Replacements in an antibody Fv against a response regulatory domain from Rhodobacterales

The target was a response regulatory domain-containing protein from Rhodobacterales, and the binder was an antibody Fv, numbered sequentially along each chain.

Target sequence: MVKILLVEDELLVGLDIKDTFEDAGHEVDGPYPTVAEALRVAQANPPELGFLDVRLADGVVDPLAKWLSDHAIPLVFHSGHAGAYNYGSDYPHAAFCEKPSTPNELLAIVEQQARDK

Starting heavy-chain and light-chain sequences: VH: DVQLQESGPSLVKPSQTLSLTCSVTGDSISNYAWSWIRKFPGNRLEYMGYVDISGGAYYNPSLKSRISITRDTSKNQYYLDLNSVTTEDTATYYCANRRTVYWGQGTLVTVSA VL: DIVLTQSPATLSVTPGNSVSLSCRASQSVTFELHWYQQKSHESPRLLIKYASILESGIPSRFSGSGSGTDFTLSINSVETEDFGMYFCQQTKSKPYTFGGGTKLEIK

Here is the predicted structure of the unmutated complex.
Amino acid sequence: MVKILLVEDELLVGLDIKDTFEDAGHEVDGPYPTVAEALRVAQANPPELGFLDVRLADGVVDPLAKWLSDHAIPLVFHSGHAGAYNYGSDYPHAAFCEKPSTPNELLAIVEQQARDK
Amino acid sequence: DVQLQESGPSLVKPSQTLSLTCSVTGDSISNYAWSWIRKFPGNRLEYMGYVDISGGAYYNPSLKSRISITRDTSKNQYYLDLNSVTTEDTATYYCANRRTVYWGQGTLVTVSA
Amino acid sequence: DIVLTQSPATLSVTPGNSVSLSCRASQSVTFELHWYQQKSHESPRLLIKYASILESGIPSRFSGSGSGTDFTLSINSVETEDFGMYFCQQTKSKPYTFGGGTKLEIK
Repeated sequence: MVKILLVEDELLVGLDIKDTFEDAGHEVDGPYPTVAEALRVAQANPPELGFLDVRLADGVVDPLAKWLSDHAIPLVFHSGHAGAYNYGSDYPHAAFCEKPSTPNELLAIVEQQARDK
Repeated sequence: DVQLQESGPSLVKPSQTLSLTCSVTGDSISNYAWSWIRKFPGNRLEYMGYVDISGGAYYNPSLKSRISITRDTSKNQYYLDLNSVTTEDTATYYCANRRTVYWGQGTLVTVSA
Repeated sequence: DIVLTQSPATLSVTPGNSVSLSCRASQSVTFELHWYQQKSHESPRLLIKYASILESGIPSRFSGSGSGTDFTLSINSVETEDFGMYFCQQTKSKPYTFGGGTKLEIK
């Protein structure tokens, strides 16, 4: 079981992902639609893993991703097509999950990433 | 489609252990978390707990010293054990997935001397 | 534990009319409030998840609204198959809890 911070601004997408993680027995905090709210929540109640949709903001996700990375909290970036690719050099230990994702793909990457740190 | 079916005794004596089995078809139980819920006479529902994909469990604190939820992935079954039952444990017992979207048909268990 | 109070306990309605059922939480559950229907001799059926999202296969005459502590399940043009018990459930805080139910019956 992993305590996951879920950041996703498309509500139905975020709730589908939440359902997938909770169906496996993980605890989900979110979805949160903005980086600012997610960062405030993470600082008040640190997660064990961050699952971040990169579409939220150009550059705005950086404060949350940096904070999580600085606190040794594993990261998964969830993106369509090109977005997550730009974060690979800044976060070499982060995992990347491309949209669209199956429930098994979501679970596998989260469980692997949580285990690796 | 995922289907769940409860099985076990319909009558249990006070102080004994209530043991139920949930048989799951249509998918592997190793992929999901699975729960037990009970409905008392008078229509009160209680979420009892669940077993997760790692085999770890969550239990409702009202039951934590008496309850055990386990699974056998090779049989595609998961189990409820409720120790030291009293007549207050008389209820219809349901198996379900963690989010209670898929439910079994329910089995009435009466606790009586 | 978060207590969910459903009202009314019993609601009598003539088929074709519309009704609203209330669920109030003792503290905020944000959007993590779900609605179930249970007919006689059947298992509960999920109708609405996360306050307002209609579960697949549920007729569109069902809808949900609310957030925080006050929630409503609405049924437009009640049909005879809709009579039975309705429960709300919160999943914001463990232990997950259910409301006491509203019985929807024919007037």

All structures and outcomes below were computed, not measured, so experiments might show something different.

The first round made two replacements in the starting design, which served as the first parent, meaning the best design so far. In CDR-H3, heavy-chain Arg98 to Asn replaced a side chain that hydrogen-bonded to the backbone of the target's Glu22, Gly25 and His26 and lay against Glu22 and Gly25. In CDR-L2, light-chain Ile53 to Met replaced a residue resting on the target's Leu12 and Leu15. Predicted affinity fell sharply, and the parent was kept. The model reached no binding arrangement it could trust, so no new contacts can be described. Losing the positive charge of Arg98 beside acidic Glu22 is a likely factor, though the two replacements were not separated.

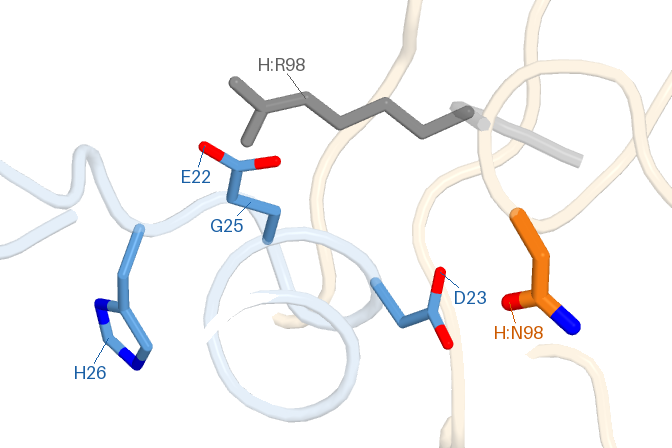
Heavy-chain Arg98 to Asn laid onto the earlier design's pose, with the old side chain gray, the new one orange and the target's Glu22, Asp23, Gly25 and His26 blue. The close-ups each come from a single predicted structure, whose polar contacts are dashed; the text follows the consensus of the predictions, so the two can differ.

The second round paired heavy-chain Arg98 to Gln with heavy-chain Ala33 to Arg. Arg98 had the contacts just described; Ala33, in CDR-H1, made a backbone-to-backbone hydrogen bond with the target's Asp23. Predicted affinity again dropped by a large margin, and the parent stayed in place. The pose was too uncertain to read. Gln is polar and fairly long but uncharged, so it probably could not replace Arg98 near the target's acids; the bulk added at position 33 may also have mattered.

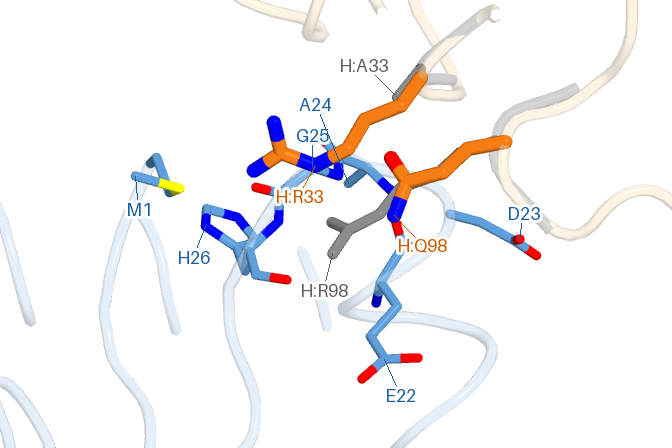
Heavy-chain Arg98 to Gln and Ala33 to Arg laid onto the earlier design's pose, near the target's Glu22, Asp23, Ala24 and Gly25.

In the third round, heavy-chain Arg98 became Ser, and light-chain Phe31, a CDR-L1 residue resting on the target's Leu15, became Asn. The result was a large fall in predicted affinity, leaving the parent unchanged. No reliable interface emerged. Ser is short and neutral, and Asn is a polar stand-in for an aromatic ring beside a leucine, so either loss could have contributed.

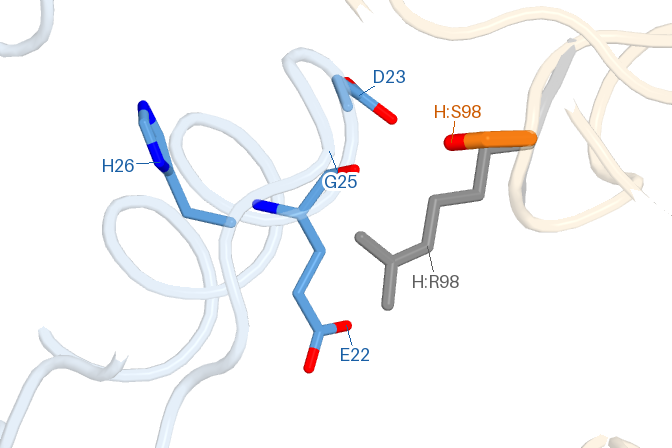
Heavy-chain Arg98 to Ser laid onto the earlier design's pose, with the target's Glu22, Asp23, Gly25 and His26.

The fourth round combined heavy-chain Ala33 to Gly, heavy-chain Arg98 to Tyr, light-chain Phe31 to Val and light-chain Tyr50 to Ile. The first three positions had the contacts already given. Tyr50, in CDR-L2, lay against the target's Leu15, Lys18 and Asp19 and hydrogen-bonded to Asp19. Predicted affinity fell steeply, and the parent was retained. The model again gave no dependable pose. Tyr at 98 is large but lacks a positive charge, which suggests that size alone did not compensate, although three other changes came with it.

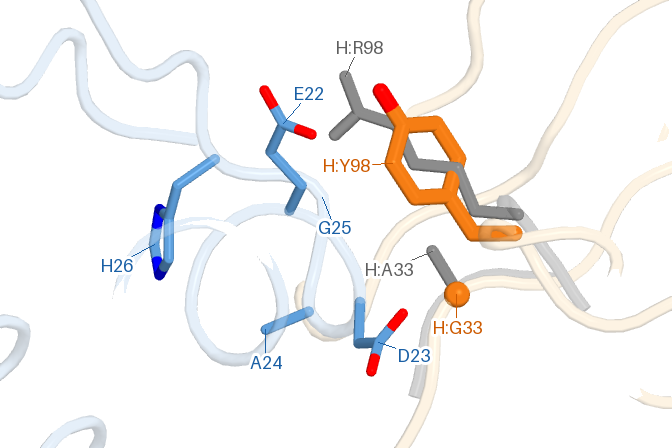
Heavy-chain Arg98 to Tyr and Ala33 to Gly laid onto the earlier design's pose, with the target's Glu22, Asp23, Ala24 and Gly25 among the residues drawn.

The fifth round changed two CDR-H2 residues: heavy-chain Asp52 to Asn and heavy-chain Ser54 to Tyr. Asp52 had only slight contact with the target's Met1, Ala24 and Gly25, and Ser54 had no steady contact. Predicted affinity rose, and this design became the parent. Asn52 now lay against Ala24, while Tyr54 covered Ala24 and Glu111 and hydrogen-bonded to Glu111. Heavy-chain Arg98 gained a salt bridge with Asp19, although light-chain Tyr50 lost its hydrogen bond there. The larger, partly polar Tyr probably helped by reaching surface that Ser could not, but the pair was not tested separately.

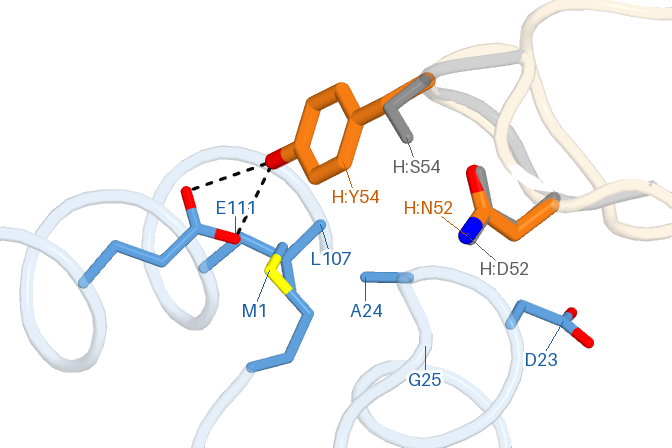
Heavy-chain Asp52 to Asn and Ser54 to Tyr, with the old binder laid onto the new pose and the target's Ala24, Leu107 and Glu111 among the residues drawn.

The sixth round replaced heavy-chain Tyr54 with Lys, heavy-chain Arg98 with Asn, heavy-chain Arg99 with Val and light-chain Ile53 with Tyr. In this parent, Arg98 formed salt bridges with the target's Asp19, Glu22 and Asp23, and its CDR-H3 neighbor Arg99 paired with Asp19. Tyr54 had its new contacts with Ala24 and Glu111, and Ile53 rested on Leu11. Predicted affinity fell sharply, so the parent was unchanged. No trustworthy pose was found. Removing both arginines took two positive charges from an acidic patch, a plausible main cost.

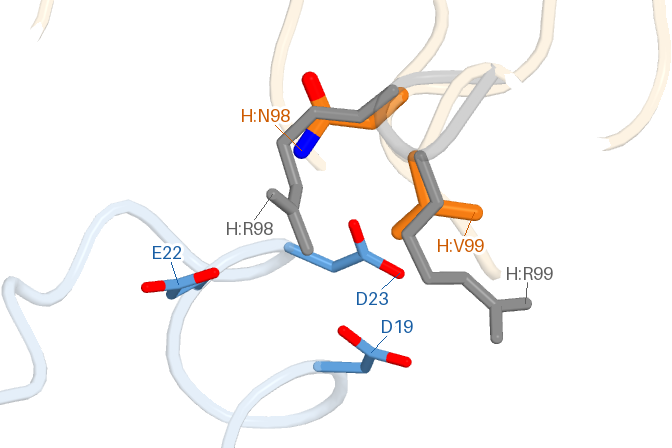
Heavy-chain Arg99 to Val and Arg98 to Asn laid onto the earlier design's pose, with the target's Asp19, Glu22 and Asp23.

The seventh round brought heavy-chain Tyr32 to Phe, heavy-chain Asn52 to Pro, heavy-chain Arg98 to Gly and light-chain Tyr50 to Met. Tyr32, in CDR-H1, had only a marginal contact with the target's Asp23; Asn52 lay on Ala24, Arg98 held its three acidic partners, and Tyr50 rested on Leu15. A large predicted loss of affinity followed, and the parent carried on. The interface could not be modelled with confidence. Gly has no side chain to carry Arg98's charge, which may account for part of the loss.

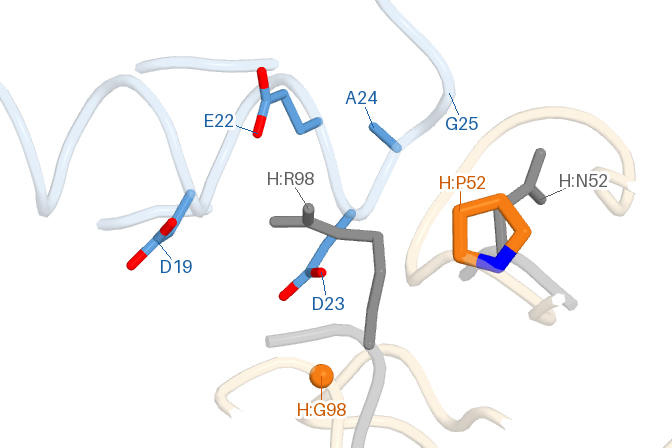
Heavy-chain Arg98 to Gly and Asn52 to Pro laid onto the earlier design's pose, with the target's Asp19, Glu22, Asp23, Ala24 and Gly25.

The eighth round comprised heavy-chain Tyr32 to His, heavy-chain Thr100 to Gly, light-chain Ile53 to Val and light-chain Lys92 to Arg. Tyr32 still had its marginal contact, Thr100 in CDR-H3 had none that was steady, Ile53 rested on the target's Leu11, and Lys92 in CDR-L3 only grazed Asp29. Predicted affinity rose, and the design became the new parent. Arg92 formed a salt bridge with Asp29, and Val53 rested on Leu12. His32 and Gly100 made no steady contact. Elsewhere, light-chain Phe31 moved against Pro31, and heavy-chain Arg99 exchanged its salt bridge with Asp19 for one with Asp23. The new charge pairing at Asp29 is the clearest candidate for the gain, but it was not isolated.

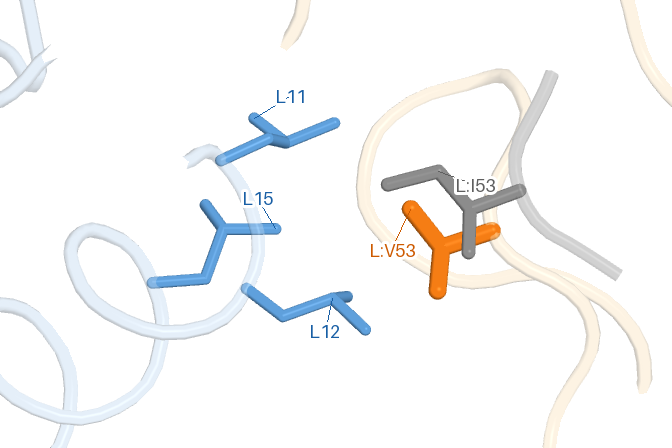
Light-chain Ile53 to Val beside the target's Leu11, Leu12 and Leu15.

The ninth round joined heavy-chain Tyr54 to Phe, heavy-chain Arg98 to Tyr, heavy-chain Arg99 to Pro and light-chain Tyr50 to Arg. Tyr54 still contacted the target's Ala24 and Glu111, the two arginines faced its acidic residues, and Tyr50 again touched Leu15, Lys18 and Asp19, with a hydrogen bond to Asp19. Predicted affinity fell heavily, and the parent stood. No confident arrangement was available. Both heavy-chain positive charges were gone, and the light-chain Arg was apparently no substitute for them.

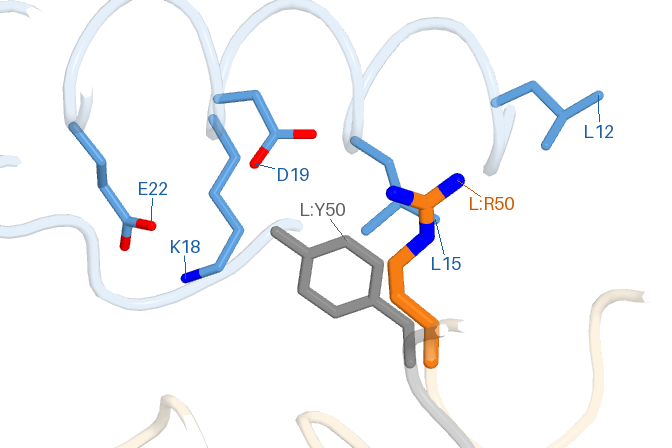
Light-chain Tyr50 to Arg laid onto the earlier design's pose, with the target's Leu15, Lys18 and Asp19 among the residues drawn.

The tenth round tested heavy-chain Tyr54 to Leu with light-chain Glu32 to Asp. Tyr54 held its contacts with the target's Ala24 and Glu111. Glu32, in CDR-L1, formed a salt bridge with Lys18 but also sat near Glu22, which has the same charge. Predicted affinity was essentially unchanged, and the parent was kept. Leu54 made only faint contact with Ala24 and Glu111, whereas Asp32 kept the Lys18 salt bridge without the nearby like charge. A loss at one position may have offset a benefit at the other, but this pair cannot show it.

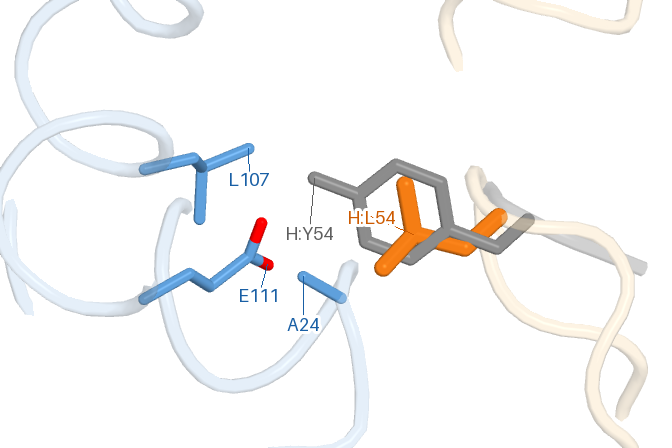
Heavy-chain Tyr54 to Leu near the target's Ala24, Leu107 and Glu111.

The eleventh round changed heavy-chain Tyr50 to Ile and light-chain Phe31 to Tyr. Tyr50, in CDR-H2, had slight contact with the target's Glu22 and Gly25, and Phe31 rested on Pro31. Predicted affinity fell, though less drastically than in the worst rounds, and the parent remained. Tyr31 kept the Pro31 contact and added hydrogen bonds to the backbone of Gly30 and Pro31, while Ile50 had no steady contact. Light-chain Tyr50 also lost its packing against Asp19. The contacts do not fully explain the fall, since added hydrogen bonds accompanied it.

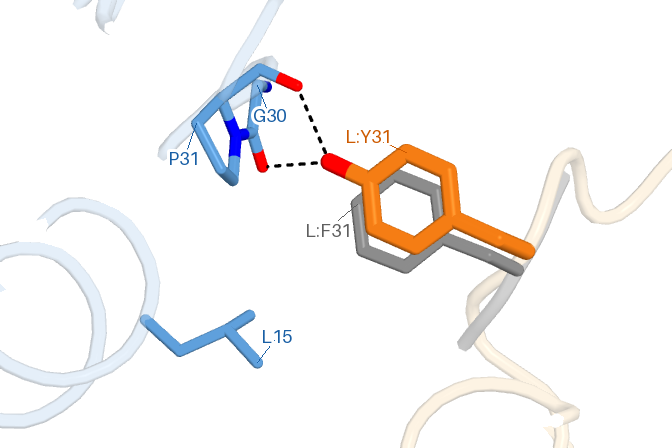
Light-chain Phe31 to Tyr near the target's Leu15, Gly30 and Pro31.

The twelfth round united heavy-chain Asn52 to Leu, heavy-chain Tyr54 to Phe, heavy-chain Arg98 to Tyr and light-chain Phe31 to Leu. Before the change, Asn52 lay on the target's Ala24, Tyr54 engaged Ala24 and Glu111, Arg98 bridged to Asp19, Glu22 and Asp23, and Phe31 rested on Pro31. Predicted affinity fell by a wide margin, and the parent was not displaced. The pose was unreliable. As before, a neutral aromatic at 98 probably could not meet the acidic cluster as Arg does.

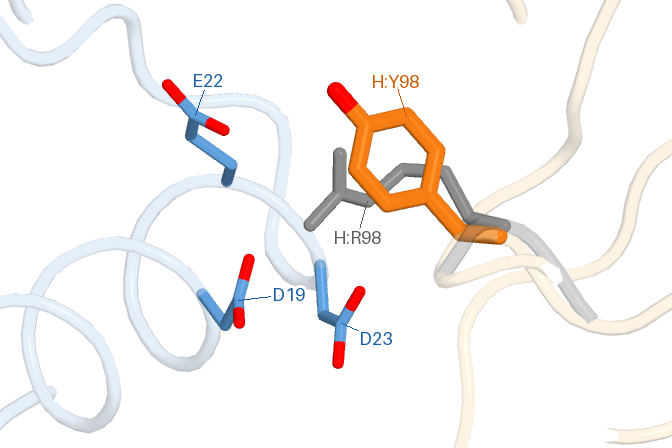
Heavy-chain Arg98 to Tyr laid onto the earlier design's pose, with the target's Asp19, Glu22 and Asp23.

The thirteenth round consisted of heavy-chain Ser30 to Thr, heavy-chain Gly56 to Glu, light-chain Glu32 to Asp and light-chain Ser52 to Thr. Only Glu32 had steady target contacts, those with Lys18, along with its unfavorable proximity to Glu22. Predicted affinity rose, and this design became the parent. Asp32 kept the salt bridge with Lys18 and no longer crowded Glu22; the other three new residues made no steady contact. Heavy-chain Asn52, itself unchanged, gained a hydrogen bond to the backbone of Ala24. Relief of like-charge repulsion may have helped, but the shared gain cannot be assigned to one replacement.

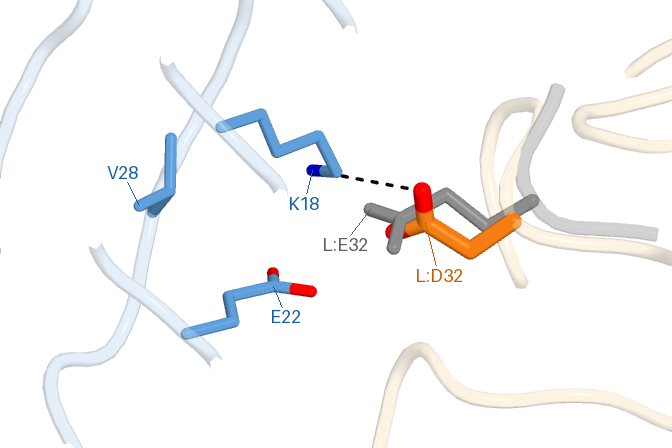
Light-chain Glu32 to Asp near the target's Lys18, Glu22 and Val28.

The fourteenth round introduced heavy-chain Ile53 to Leu, heavy-chain Arg99 to Pro, light-chain Phe31 to Leu and light-chain Tyr50 to Trp. Ile53, in CDR-H2, packed on the target's Asp23 and Ala24 and made a backbone-to-backbone hydrogen bond with Asp23. Arg99 paired with Asp23, Phe31 lay on Gly30 and Pro31, and Tyr50 contacted Leu15, Lys18 and Asp19. Predicted affinity dropped sharply, and the parent was retained. The antibody settled in a different pose: Leu53 met Pro103, Pro99 met Leu11, Leu12 and Leu15, Leu31 met Pro33 and Glu37, and Trp50 met Asp9, Leu11, Pro31 and Pro33. The new contacts were largely with nonpolar residues and seem not to have repaid the lost polar and charged ones.

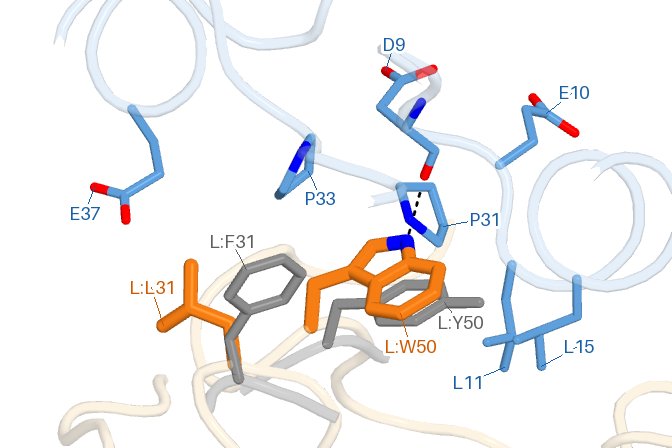
Light-chain Tyr50 to Trp and Phe31 to Leu, with the old binder laid onto the new pose and the target's Asp9, Leu11, Pro31 and Pro33 among the residues drawn.

The fifteenth round put Lys at heavy-chain Ile53, Asn at heavy-chain Arg98, Tyr at heavy-chain Arg99 and Val at light-chain Tyr50. The original residues had the parent contacts already described: Ile53 with the target's Asp23 and Ala24, the arginines with its acidic cluster, and Tyr50 with Leu15, Lys18 and Asp19. The predicted fall in affinity was large, so the parent held. No pose was credible enough to interpret. Lys53 added a positive charge, but it evidently did not make up for losing two arginines and a tyrosine.

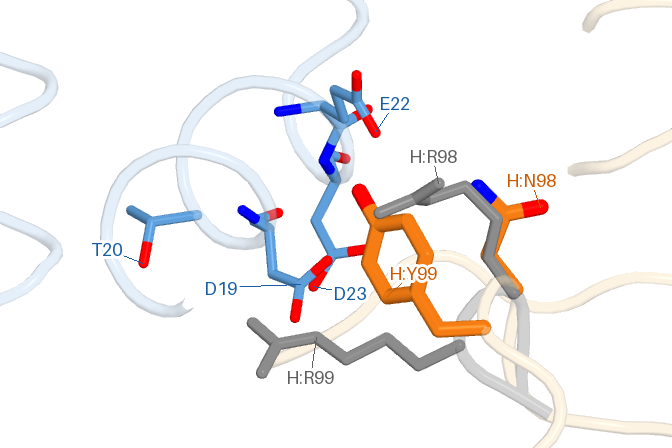
Heavy-chain Arg99 to Tyr and Arg98 to Asn laid onto the earlier design's pose, with the target's Asp19, Thr20, Glu22 and Asp23.

The sixteenth round substituted heavy-chain Asn52 to Asp, heavy-chain Arg99 to Ser, light-chain Tyr50 to Asn and light-chain Arg92 to Phe. Asn52 packed on the target's Ala24 and hydrogen-bonded to its backbone, Arg99 paired with Asp23, Tyr50 packed on Leu15, Lys18 and Asp19 and hydrogen-bonded to Asp19, and Arg92 paired with Asp29. Predicted affinity fell greatly, and the parent stayed. Asp52 kept only its packing, Ser99 scarcely met Asp19, Asn50 reached only Leu15, and Phe92 made slight contacts with Val28, Asp29 and Tyr32. The loss of two salt bridges offers a reasonable explanation.

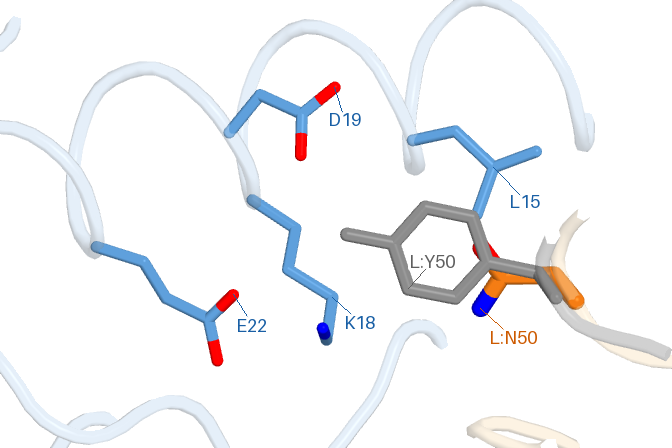
Light-chain Tyr50 to Asn near the target's Leu15, Lys18, Asp19 and Glu22.

The best design overall was the one from the thirteenth round, with a predicted affinity far above that of the starting design.

Final heavy-chain and light-chain sequences: VH: DVQLQESGPSLVKPSQTLSLTCSVTGDSITNHAWSWIRKFPGNRLEYMGYVNIYGEAYYNPSLKSRISITRDTSKNQYYLDLNSVTTEDTATYYCANRRGVYWGQGTLVTVSA VL: DIVLTQSPATLSVTPGNSVSLSCRASQSVTFDLHWYQQKSHESPRLLIKYATVLESGIPSRFSGSGSGTDFTLSINSVETEDFGMYFCQQTRSKPYTFGGGTKLEIK

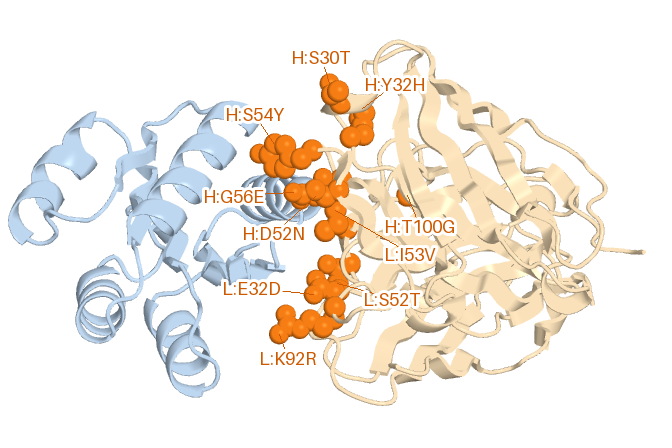
The whole final complex, with the target pale blue, the binder pale orange and the side chains that differ from the start shown as orange spheres.

For this target, the predictions favor a binder that brings positive charge to the acidic residues Asp19, Glu22 and Asp23. Heavy-chain Arg98 and Arg99 fill that role, and every design that replaced either one fell sharply, whether the newcomer was small, polar, nonpolar or aromatic. Other changes always came along, so the cost of each arginine alone remains unknown. Light-chain Arg92 appears to extend the same principle to Asp29, and light-chain Asp32 supplies the opposite charge for Lys18 while avoiding Glu22.

Around these charges, the predictions favor side chains that combine surface coverage with some polarity. Light-chain Tyr50 spans Leu15, Lys18 and Asp19, and none of its tested replacements kept predicted affinity, again always in company. Heavy-chain Asn52 suits Ala24; Pro, Leu and Asp there all appeared in designs that fell. Heavy-chain Tyr54 reaches Ala24 and Glu111, but its need is less certain, because Leu held level when paired with light-chain Asp32. Small heavy-chain Ala33 and nonpolar Ile53 fit beside Asp23, light-chain Phe31 suits Gly30 and Pro31, and light-chain Val53 is accepted near Leu12. What to avoid, on this evidence, is giving up the heavy-chain arginines, trimming light-chain Tyr50, or placing negative charge close to Glu22.